Designing an antibody against a DUF2190 family protein

The target is a DUF2190 family protein from Alphaproteobacteria, possibly a single domain of it: MPIIQGTYGQIRPIGYPGHVPDGEVSNRISRTVEDSDGLVFGRAAFRGTGDHGVTKVPAAGAFMGVAIANVAQQPTQGVVPGGFPADTYPTFSTAALLNEGPIRVIAGSATTDGAAVYVAADGTFTAASAGNTPIPAAFDETVAPGALVRLRVRKI

The starting antibody variable domains, each numbered sequentially along its own chain, are: VH: QVQLVESGGGVVQPGRSLRLSCAASGFTLSKFYMHWVRQAPGKGLEWVAVMNSAGNWKDYVDSVKGRFTISRDNSKNTLYLQMNRLRAEDTAVYYCARISNDSYYDYYPDDEDLRDVWGQGTTVTVSS VL: DIQMTQSPSSLSASVGDRVTITCRASQGIDSYLGWYQQKPGKAPKRLIYAASKLESGVPSRFSGSGSGTEFTLTISSVQPEDFVTYYCLQDYEYPLTFGGGTKVEIK

The predicted pose of the binder on its target:
Amino acid sequence: MPIIQGTYGQIRPIGYPGHVPDGEVSNRISRTVEDSDGLVFGRAAFRGTGDHGVTKVPAAGAFMGVAIANVAQQPTQGVVPGGFPADTYPTFSTAALLNEGPIRVIAGSATTDGAAVYVAADGTFTAASAGNTPIPAAFDETVAPGALVRLRVRKI
Amino acid sequence: QVQLVESGGGVVQPGRSLRLSCAASGFTLSKFYMHWVRQAPGKGLEWVAVMNSAGNWKDYVDSVKGRFTISRDNSKNTLYLQMNRLRAEDTAVYYCARISNDSYYDYYPDDEDLRDVWGQGTTVTVSS
Amino acid sequence: DIQMTQSPSSLSASVGDRVTITCRASQGIDSYLGWYQQKPGKAPKRLIYAASKLESGVPSRFSGSGSGTEFTLTISSVQPEDFVTYYCLQDYEYPLTFGGGTKVEIK
Repeated sequence: MPIIQGTYGQIRPIGYPGHVPDGEVSNRISRTVEDSDGLVFGRAAFRGTGDHGVTKVPAAGAFMGVAIANVAQQPTQGVVPGGFPADTYPTFSTAALLNEGPIRVIAGSATTDGAAVYVAADGTFTAASAGNTPIPAAFDETVAPGALVRLRVRKI
Repeated sequence: QVQLVESGGGVVQPGRSLRLSCAASGFTLSKFYMHWVRQAPGKGLEWVAVMNSAGNWKDYVDSVKGRFTISRDNSKNTLYLQMNRLRAEDTAVYYCARISNDSYYDYYPDDEDLRDVWGQGTTVTVSS
Repeated sequence: DIQMTQSPSSLSASVGDRVTITCRASQGIDSYLGWYQQKPGKAPKRLIYAASKLESGVPSRFSGSGSGTEFTLTISSVQPEDFVTYYCLQDYEYPLTFGGGTKVEIK
């Protein structure tokens, strides 16, 4: 019987910002992007001003979820005036947000497993509490600043 | 023009109260974390208090917890520090400040919202 | 609480000298460190944020370096207006904490 090689020891891709790991339970919602420059995949989203609206601008107690990457999206930047990059939900588009479960994001600081998650004014995720908005999440990995990290959003 | 102007300092006896004001112009206070920092005569800087942008979270240096309260009035774009049961060691110049930082990975362009802003301070003297 | 140890507490220099001021944090703070200048009777003015990023309008003779626990402010060629006091500030976690200050004096 042949031995299947290569698939047992292969390192799987670690993901990308807004990547929801396969095989884990998660909950998702849809909201309308209000920001004129859109909402980048893997960024935190907060309650906006309009009905069903969200914004990238952090506000305590207003967290709605983390933007899930839509890897099939095509960029409109450079195609039409005011177009958006491929990694960005356009203004007034419907963004999928993860509001419970694991998701990969860029670490804005060193993290440790179980560290509380804060969102900086620029939308990055950090373990640094000063000046940053707490969200109901914990980092799930130990990484250096700038690395991709899994965080787990908890039910409120 | 972005500016912070403190007022309300003065000379008071121990155990008395003062309320400091910090009027902001050129930006909206409720968009930012706002701080109070003090400096005793001839001494270094000491952080005192913070309020988050939503106004629903606050923190204080241990020496003032339970005595000082940070607050703000959005309609006047003004931050406050209520100082009760004042002690001689509270004697200082009090600054209000917008202390902002940039993350290691910057998804937003650098702009005026990331600049540090300080008032010129107001002097509080607590003496008998 | 994070303790910031700043050294030296004072130094003497001549115009044109290279000046180096150091801060050590009692725990890792990544790059969450600012450098402030304070002239007598004035409010502090931030020179450097995020350990190494120059504030708008600050002369290029000022630079910051370091991460983690060790940080340095460098003035490449000190000018007459630079003979004032400098503080580091960690903004990693509350309470925010300043270093003890460094007074730069004219020789």

Every structure and binding effect described here is predicted by computation, and none is measured.

Heavy-chain Ser53 in CDR-H2 and Ser103 in CDR-H3 make no lasting contact with the target. Do S53N and S103G together hurt or help binding? They are predicted to help, and this candidate becomes the parent sequence, on which further changes are made. Asn53 brushes target Pro58, while Gly103 has no steady partner. Glycine may let the loop bend more easily, but the contacts explain little, and neither change can be credited alone.

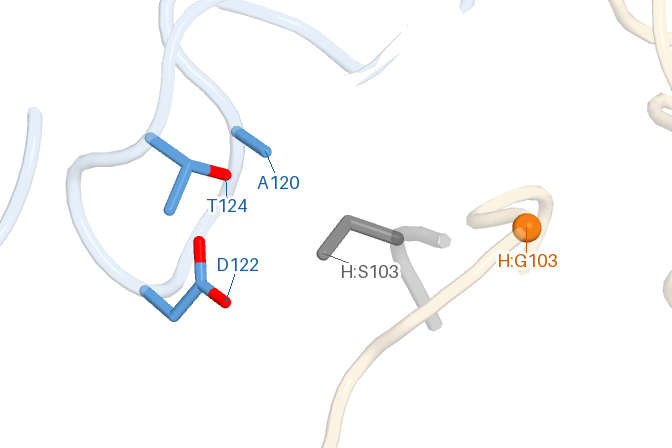
Heavy-chain S103G with target Ala120, Asp122 and Thr124, showing the old side chain in gray, the new one in orange and the target's residues in blue. Each close-up shows one of several predicted models, with close polar atoms joined by dashes; the discussion ignores those that don't recur across predictions.

Light-chain Leu96 in CDR-L3 lightly touches target Ala130. What would you expect from L96I? Expect weaker binding, so the parent sequence stays. Ile96 loses that touch. Isoleucine is as hydrophobic as leucine but branches closer to the backbone, which suggests that shape matters here.

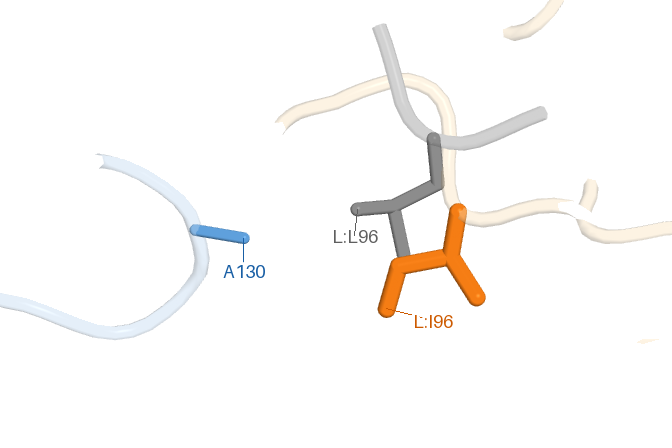
Light-chain L96I with target Ala130.

Light-chain Tyr94 in CDR-L3 rests against target Ala130 and hydrogen-bonds to the backbone of target Gly131. Is the antibody improved by Y94F? It appears not; predicted binding worsens sharply, and the change is dropped. The candidate cannot be placed reliably on the target. Phenylalanine keeps the ring and lacks only the hydroxyl, so the bond to this target loop is probably an important anchor.

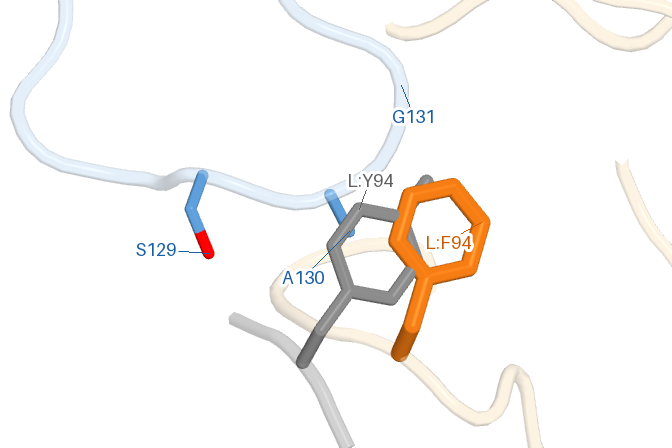
Light-chain Y94F with target Ser129, Ala130 and Gly131.

Next door, light-chain Glu93 grazes target Ser129 and Ala130. Does E93I hurt or help? It is predicted to hurt badly and is set aside. No dependable binding position emerges. Such faint contacts do not explain so large a loss, though replacing a flexible, charged side chain with a branched, hydrophobic one might disturb CDR-L3.

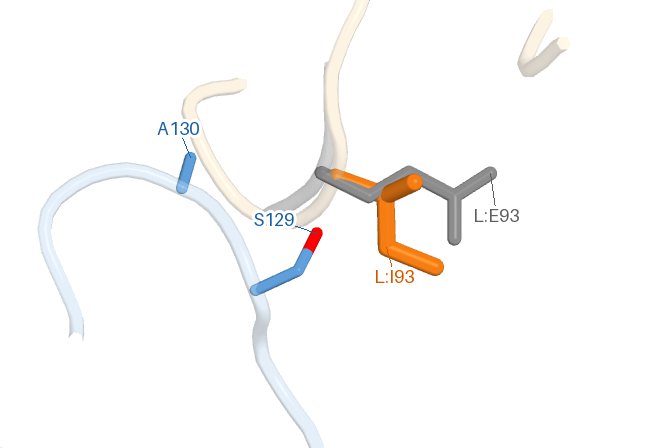
Light-chain E93I, overlaid on the parent sequence's pose, with target Ser129 and Ala130.

Light-chain Tyr32 in CDR-L1 hydrogen-bonds to target Thr126 and lies against target Ala128. What would you expect from Y32Q? Expect stronger binding, probably, and this candidate becomes the parent sequence. Gln32 gives up the hydrogen bond and only skims Ala128. However, heavy-chain Tyr104 now presses against target Ile106 and Thr124 and forms a backbone hydrogen bond with the latter. Removing the bulky ring may let CDR-H3 settle onto these target strands, outweighing the local loss.

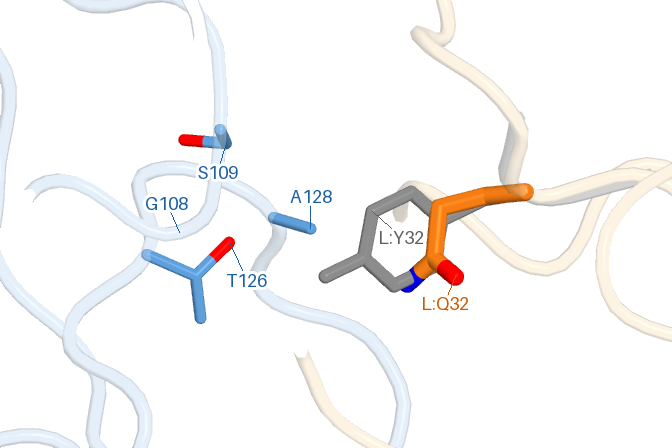
Light-chain Y32Q with target Gly108, Ser109, Thr126 and Ala128.

Light-chain Asp91 in CDR-L3 makes marginal contact with target Ala130. Does D91E improve the antibody? It appears not; computed binding is much weaker, and Asp91 is kept. The model finds no convincing arrangement of the complex. The charge is unchanged and the side chain is just one carbon longer, so this position may have little room or need its carboxylate precisely placed.

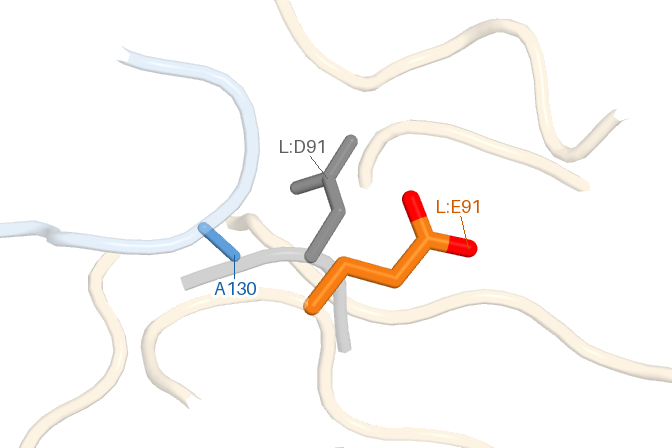
Light-chain D91E with target Ala130.

Heavy-chain Asn56 in CDR-H2 brushes target Ala60. Heavy-chain Tyr104 in CDR-H3 lies against target Ile106, Gly108, Thr124 and Gly146, with its backbone bond to Thr124. Do N56W and Y104L together hurt or help? They hurt greatly in the prediction, and both are discarded. The antibody's position becomes uncertain. Leucine may cover this patch less well than a flat ring, or tryptophan may be too large at position 56; the pair does not tell us which.

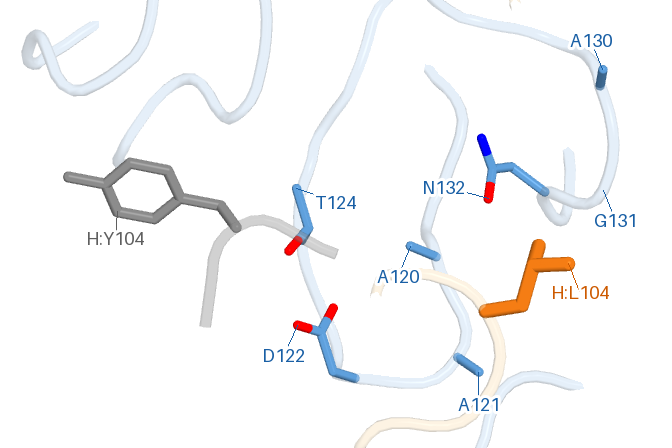
Heavy-chain Y104L, overlaid on the parent sequence's pose, with target Ala120, Ala121, Asp122, Thr124, Ala130, Gly131 and Asn132.

In the current parent sequence, heavy-chain Asn53 has no steady target contact, while heavy-chain Gly103 sits at the edge of target Ala120, Asp122 and Thr124. What would you expect from N53R with G103L? Expect far weaker binding, so neither is carried forward. There is no trustworthy bound structure to inspect. Both changes add bulk, and leucine could crowd the target or restrict CDR-H3, but the long, charged arginine could also be responsible.

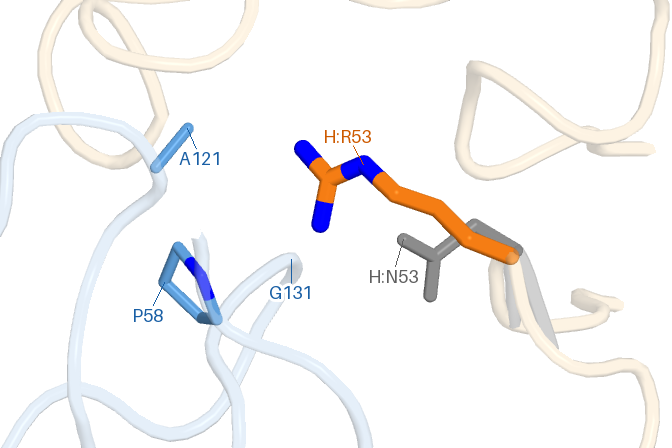
Heavy-chain N53R, overlaid on the parent sequence's pose, with target Pro58, Ala121 and Gly131.

Heavy-chain Tyr33 in CDR-H1 leans on target Gly131 and hydrogen-bonds to the backbone of target Asn132. Is the antibody improved by Y33F? It appears so; predicted binding strengthens, and this is the new parent sequence. Phe33 cannot make the hydrogen bond but lies against both Gly131 and Asn132. Elsewhere, heavy-chain Tyr107 stops packing against target Asp122. The ring's fit seems to matter more than the hydroxyl here, whereas the same substitution was costly at light-chain Tyr94.

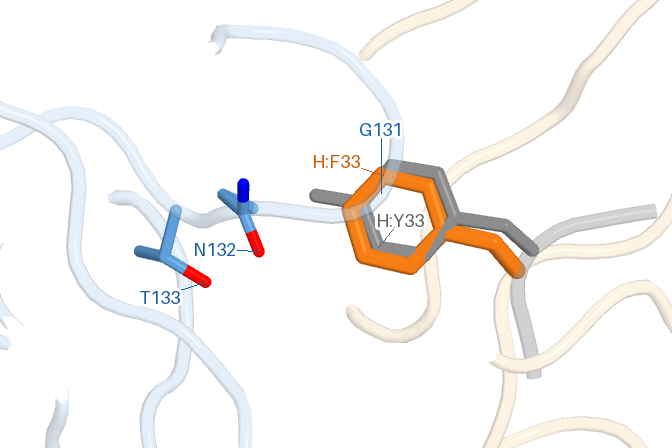
Heavy-chain Y33F with target Gly131, Asn132 and Thr133.

Heavy-chain Tyr107 in CDR-H3 hydrogen-bonds to target Asp37. Light-chain Asp30 in CDR-L1 sits against target Ser109 and hydrogen-bonds to the backbone of target Ala110. Do Y107F and D30N together hurt or help? They are predicted to hurt severely, and the parent sequence stands. The complex no longer has a well-defined arrangement. Phenylalanine removes the hydroxyl that reaches Asp37, and neutral asparagine may accept a backbone hydrogen bond less strongly than aspartate. Either or both could account for the loss.

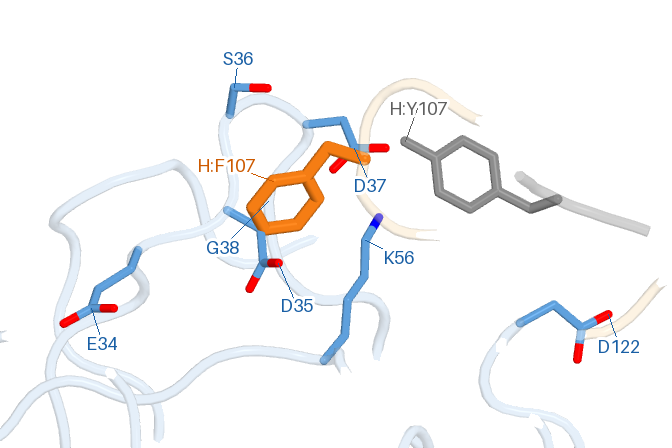
Heavy-chain Y107F, overlaid on the parent sequence's pose, with target Asp37 and its neighbors, including Lys56 and Asp122.

Heavy-chain Leu114 in CDR-H3 has no regular contact with the target. What would you expect from L114R? Expect roughly unchanged binding, and the change is not adopted. Arg114 also stays clear of the target, which probably explains why a switch from hydrophobic to charged matters so little.

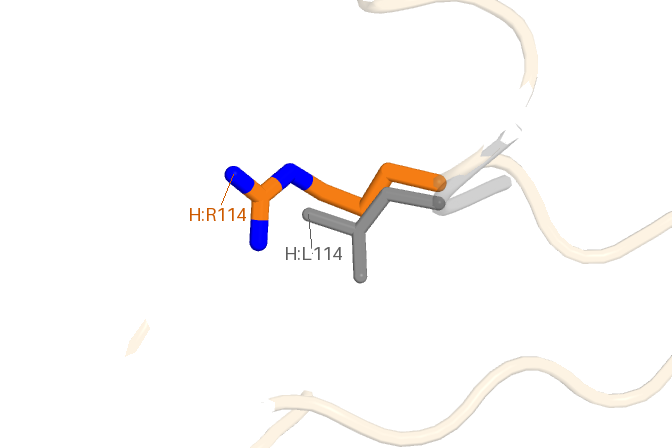
Heavy-chain L114R, with no target residue close enough to be drawn.

Light-chain Leu96 still just reaches target Ala130. Does L96W improve the antibody? It appears not; modelled binding falls steeply, and leucine stays. No reliable placement is found. Tryptophan may overfill a site that typically lies where the heavy and light chains meet. Taken with the isoleucine result, this suggests a need for leucine's particular size and shape.

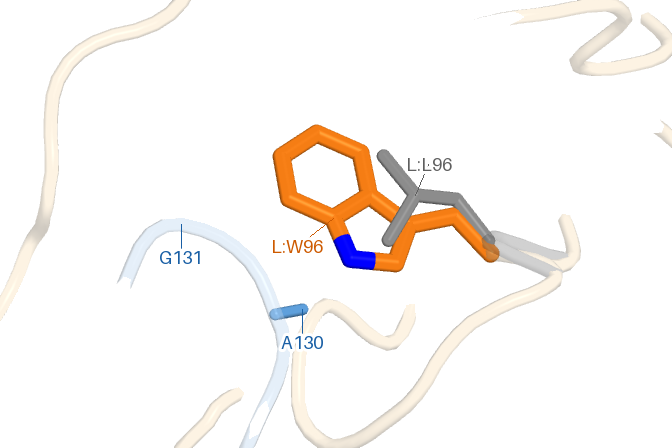
Light-chain L96W, overlaid on the parent sequence's pose, with target Ala130 and Gly131.

Light-chain Tyr92 in CDR-L3 rests on target Ala128, and its backbone hydrogen-bonds to the backbone of target Ser129 and Ala130. Does Y92I hurt or help? It is predicted to hurt a great deal and is left behind. How this candidate would sit on the target is unclear. Isoleucine could in principle make the same backbone bonds, so the tyrosine side chain probably matters by covering Ala128 or holding the loop in register.

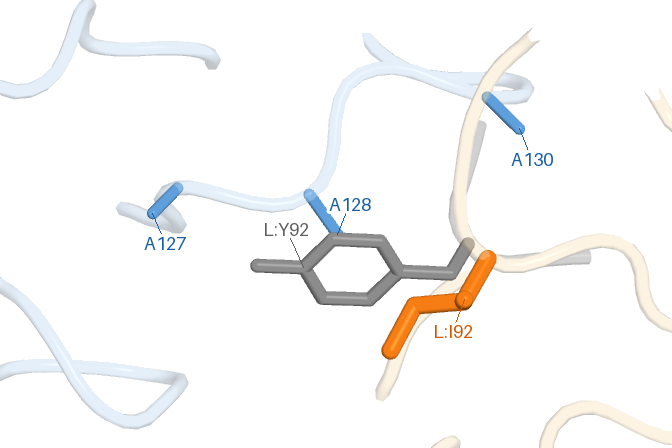
Light-chain Y92I with target Ala127, Ala128 and Ala130.

Heavy-chain Tyr105 in CDR-H3 lies across target Arg43, Asp122, Gly123 and Thr124, hydrogen-bonding to Arg43 and, through its backbone, to Asp122. Light-chain Tyr92 retains its contacts with target Ala128, Ser129 and Ala130. What would you expect from heavy-chain Y105K with light-chain Y92H? Expect much weaker binding, so the parent sequence is retained. The prediction settles on no credible complex. Lysine removes a broad ring and could bring a positive charge near Arg43, while histidine is smaller and more polar than tyrosine. Their effects cannot be separated, although both candidates that replace Tyr92 fare poorly.

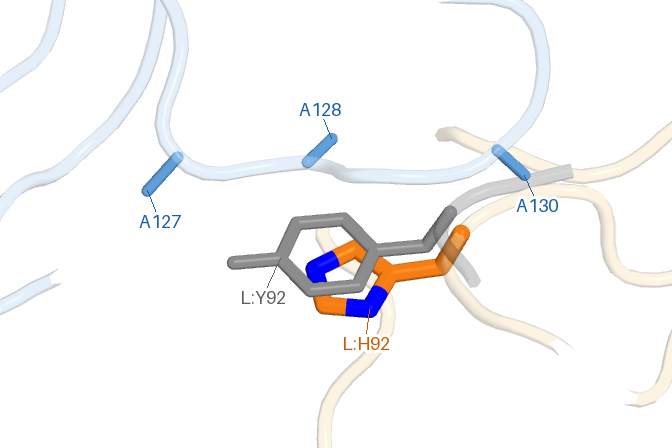
Light-chain Y92H with target Ala127, Ala128 and Ala130.

The best design overall carries heavy-chain Y33F, S53N and S103G and light-chain Y32Q. It is predicted to bind far better than the starting antibody, with a confidently modelled interface, and its sequence is: VH: QVQLVESGGGVVQPGRSLRLSCAASGFTLSKFFMHWVRQAPGKGLEWVAVMNNAGNWKDYVDSVKGRFTISRDNSKNTLYLQMNRLRAEDTAVYYCARISNDGYYDYYPDDEDLRDVWGQGTTVTVSS VL: DIQMTQSPSSLSASVGDRVTITCRASQGIDSQLGWYQQKPGKAPKRLIYAASKLESGVPSRFSGSGSGTEFTLTISSVQPEDFVTYYCLQDYEYPLTFGGGTKVEIK

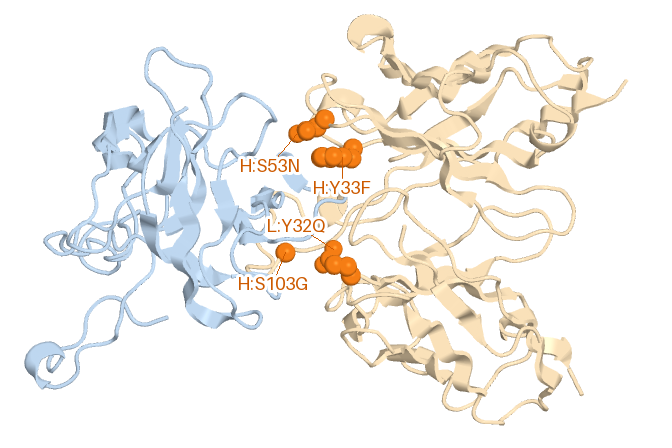
The whole final complex, with the target in pale blue, the antibody in pale orange and the side chains that differ from the start as orange spheres.

Against this target, the predictions favor flat aromatic rings over small surface residues, supported by hydrogen bonds to exposed backbone. Along the target loop from Ala128 to Gly131, they favor tyrosine at light-chain 92 and 94, with the hydroxyl at 94 intact. Beside target Gly131 and Asn132, they prefer phenylalanine to tyrosine at heavy-chain 33.

CDR-H3 carries the other main part of the modelled interface. Heavy-chain Tyr104 and Tyr105 cover the surface around target Thr124, the backbone of heavy-chain Asp106 bonds to target Asp122, and heavy-chain Tyr107 reaches target Asp37. Light-chain Asp30 and heavy-chain Asn56 add polar bonds to the backbone of target Ala110 and Ala60. These residues are worth keeping, though none was changed on its own.

The predictions also favor glutamine over the bulkier tyrosine at light-chain 32, and the pairing of heavy-chain Asn53 and Gly103 over larger replacements. They discourage replacing light-chain Asp91, Glu93 or Leu96 just because their contacts look faint, since even conservative changes at 91 and 96 weaken computed binding.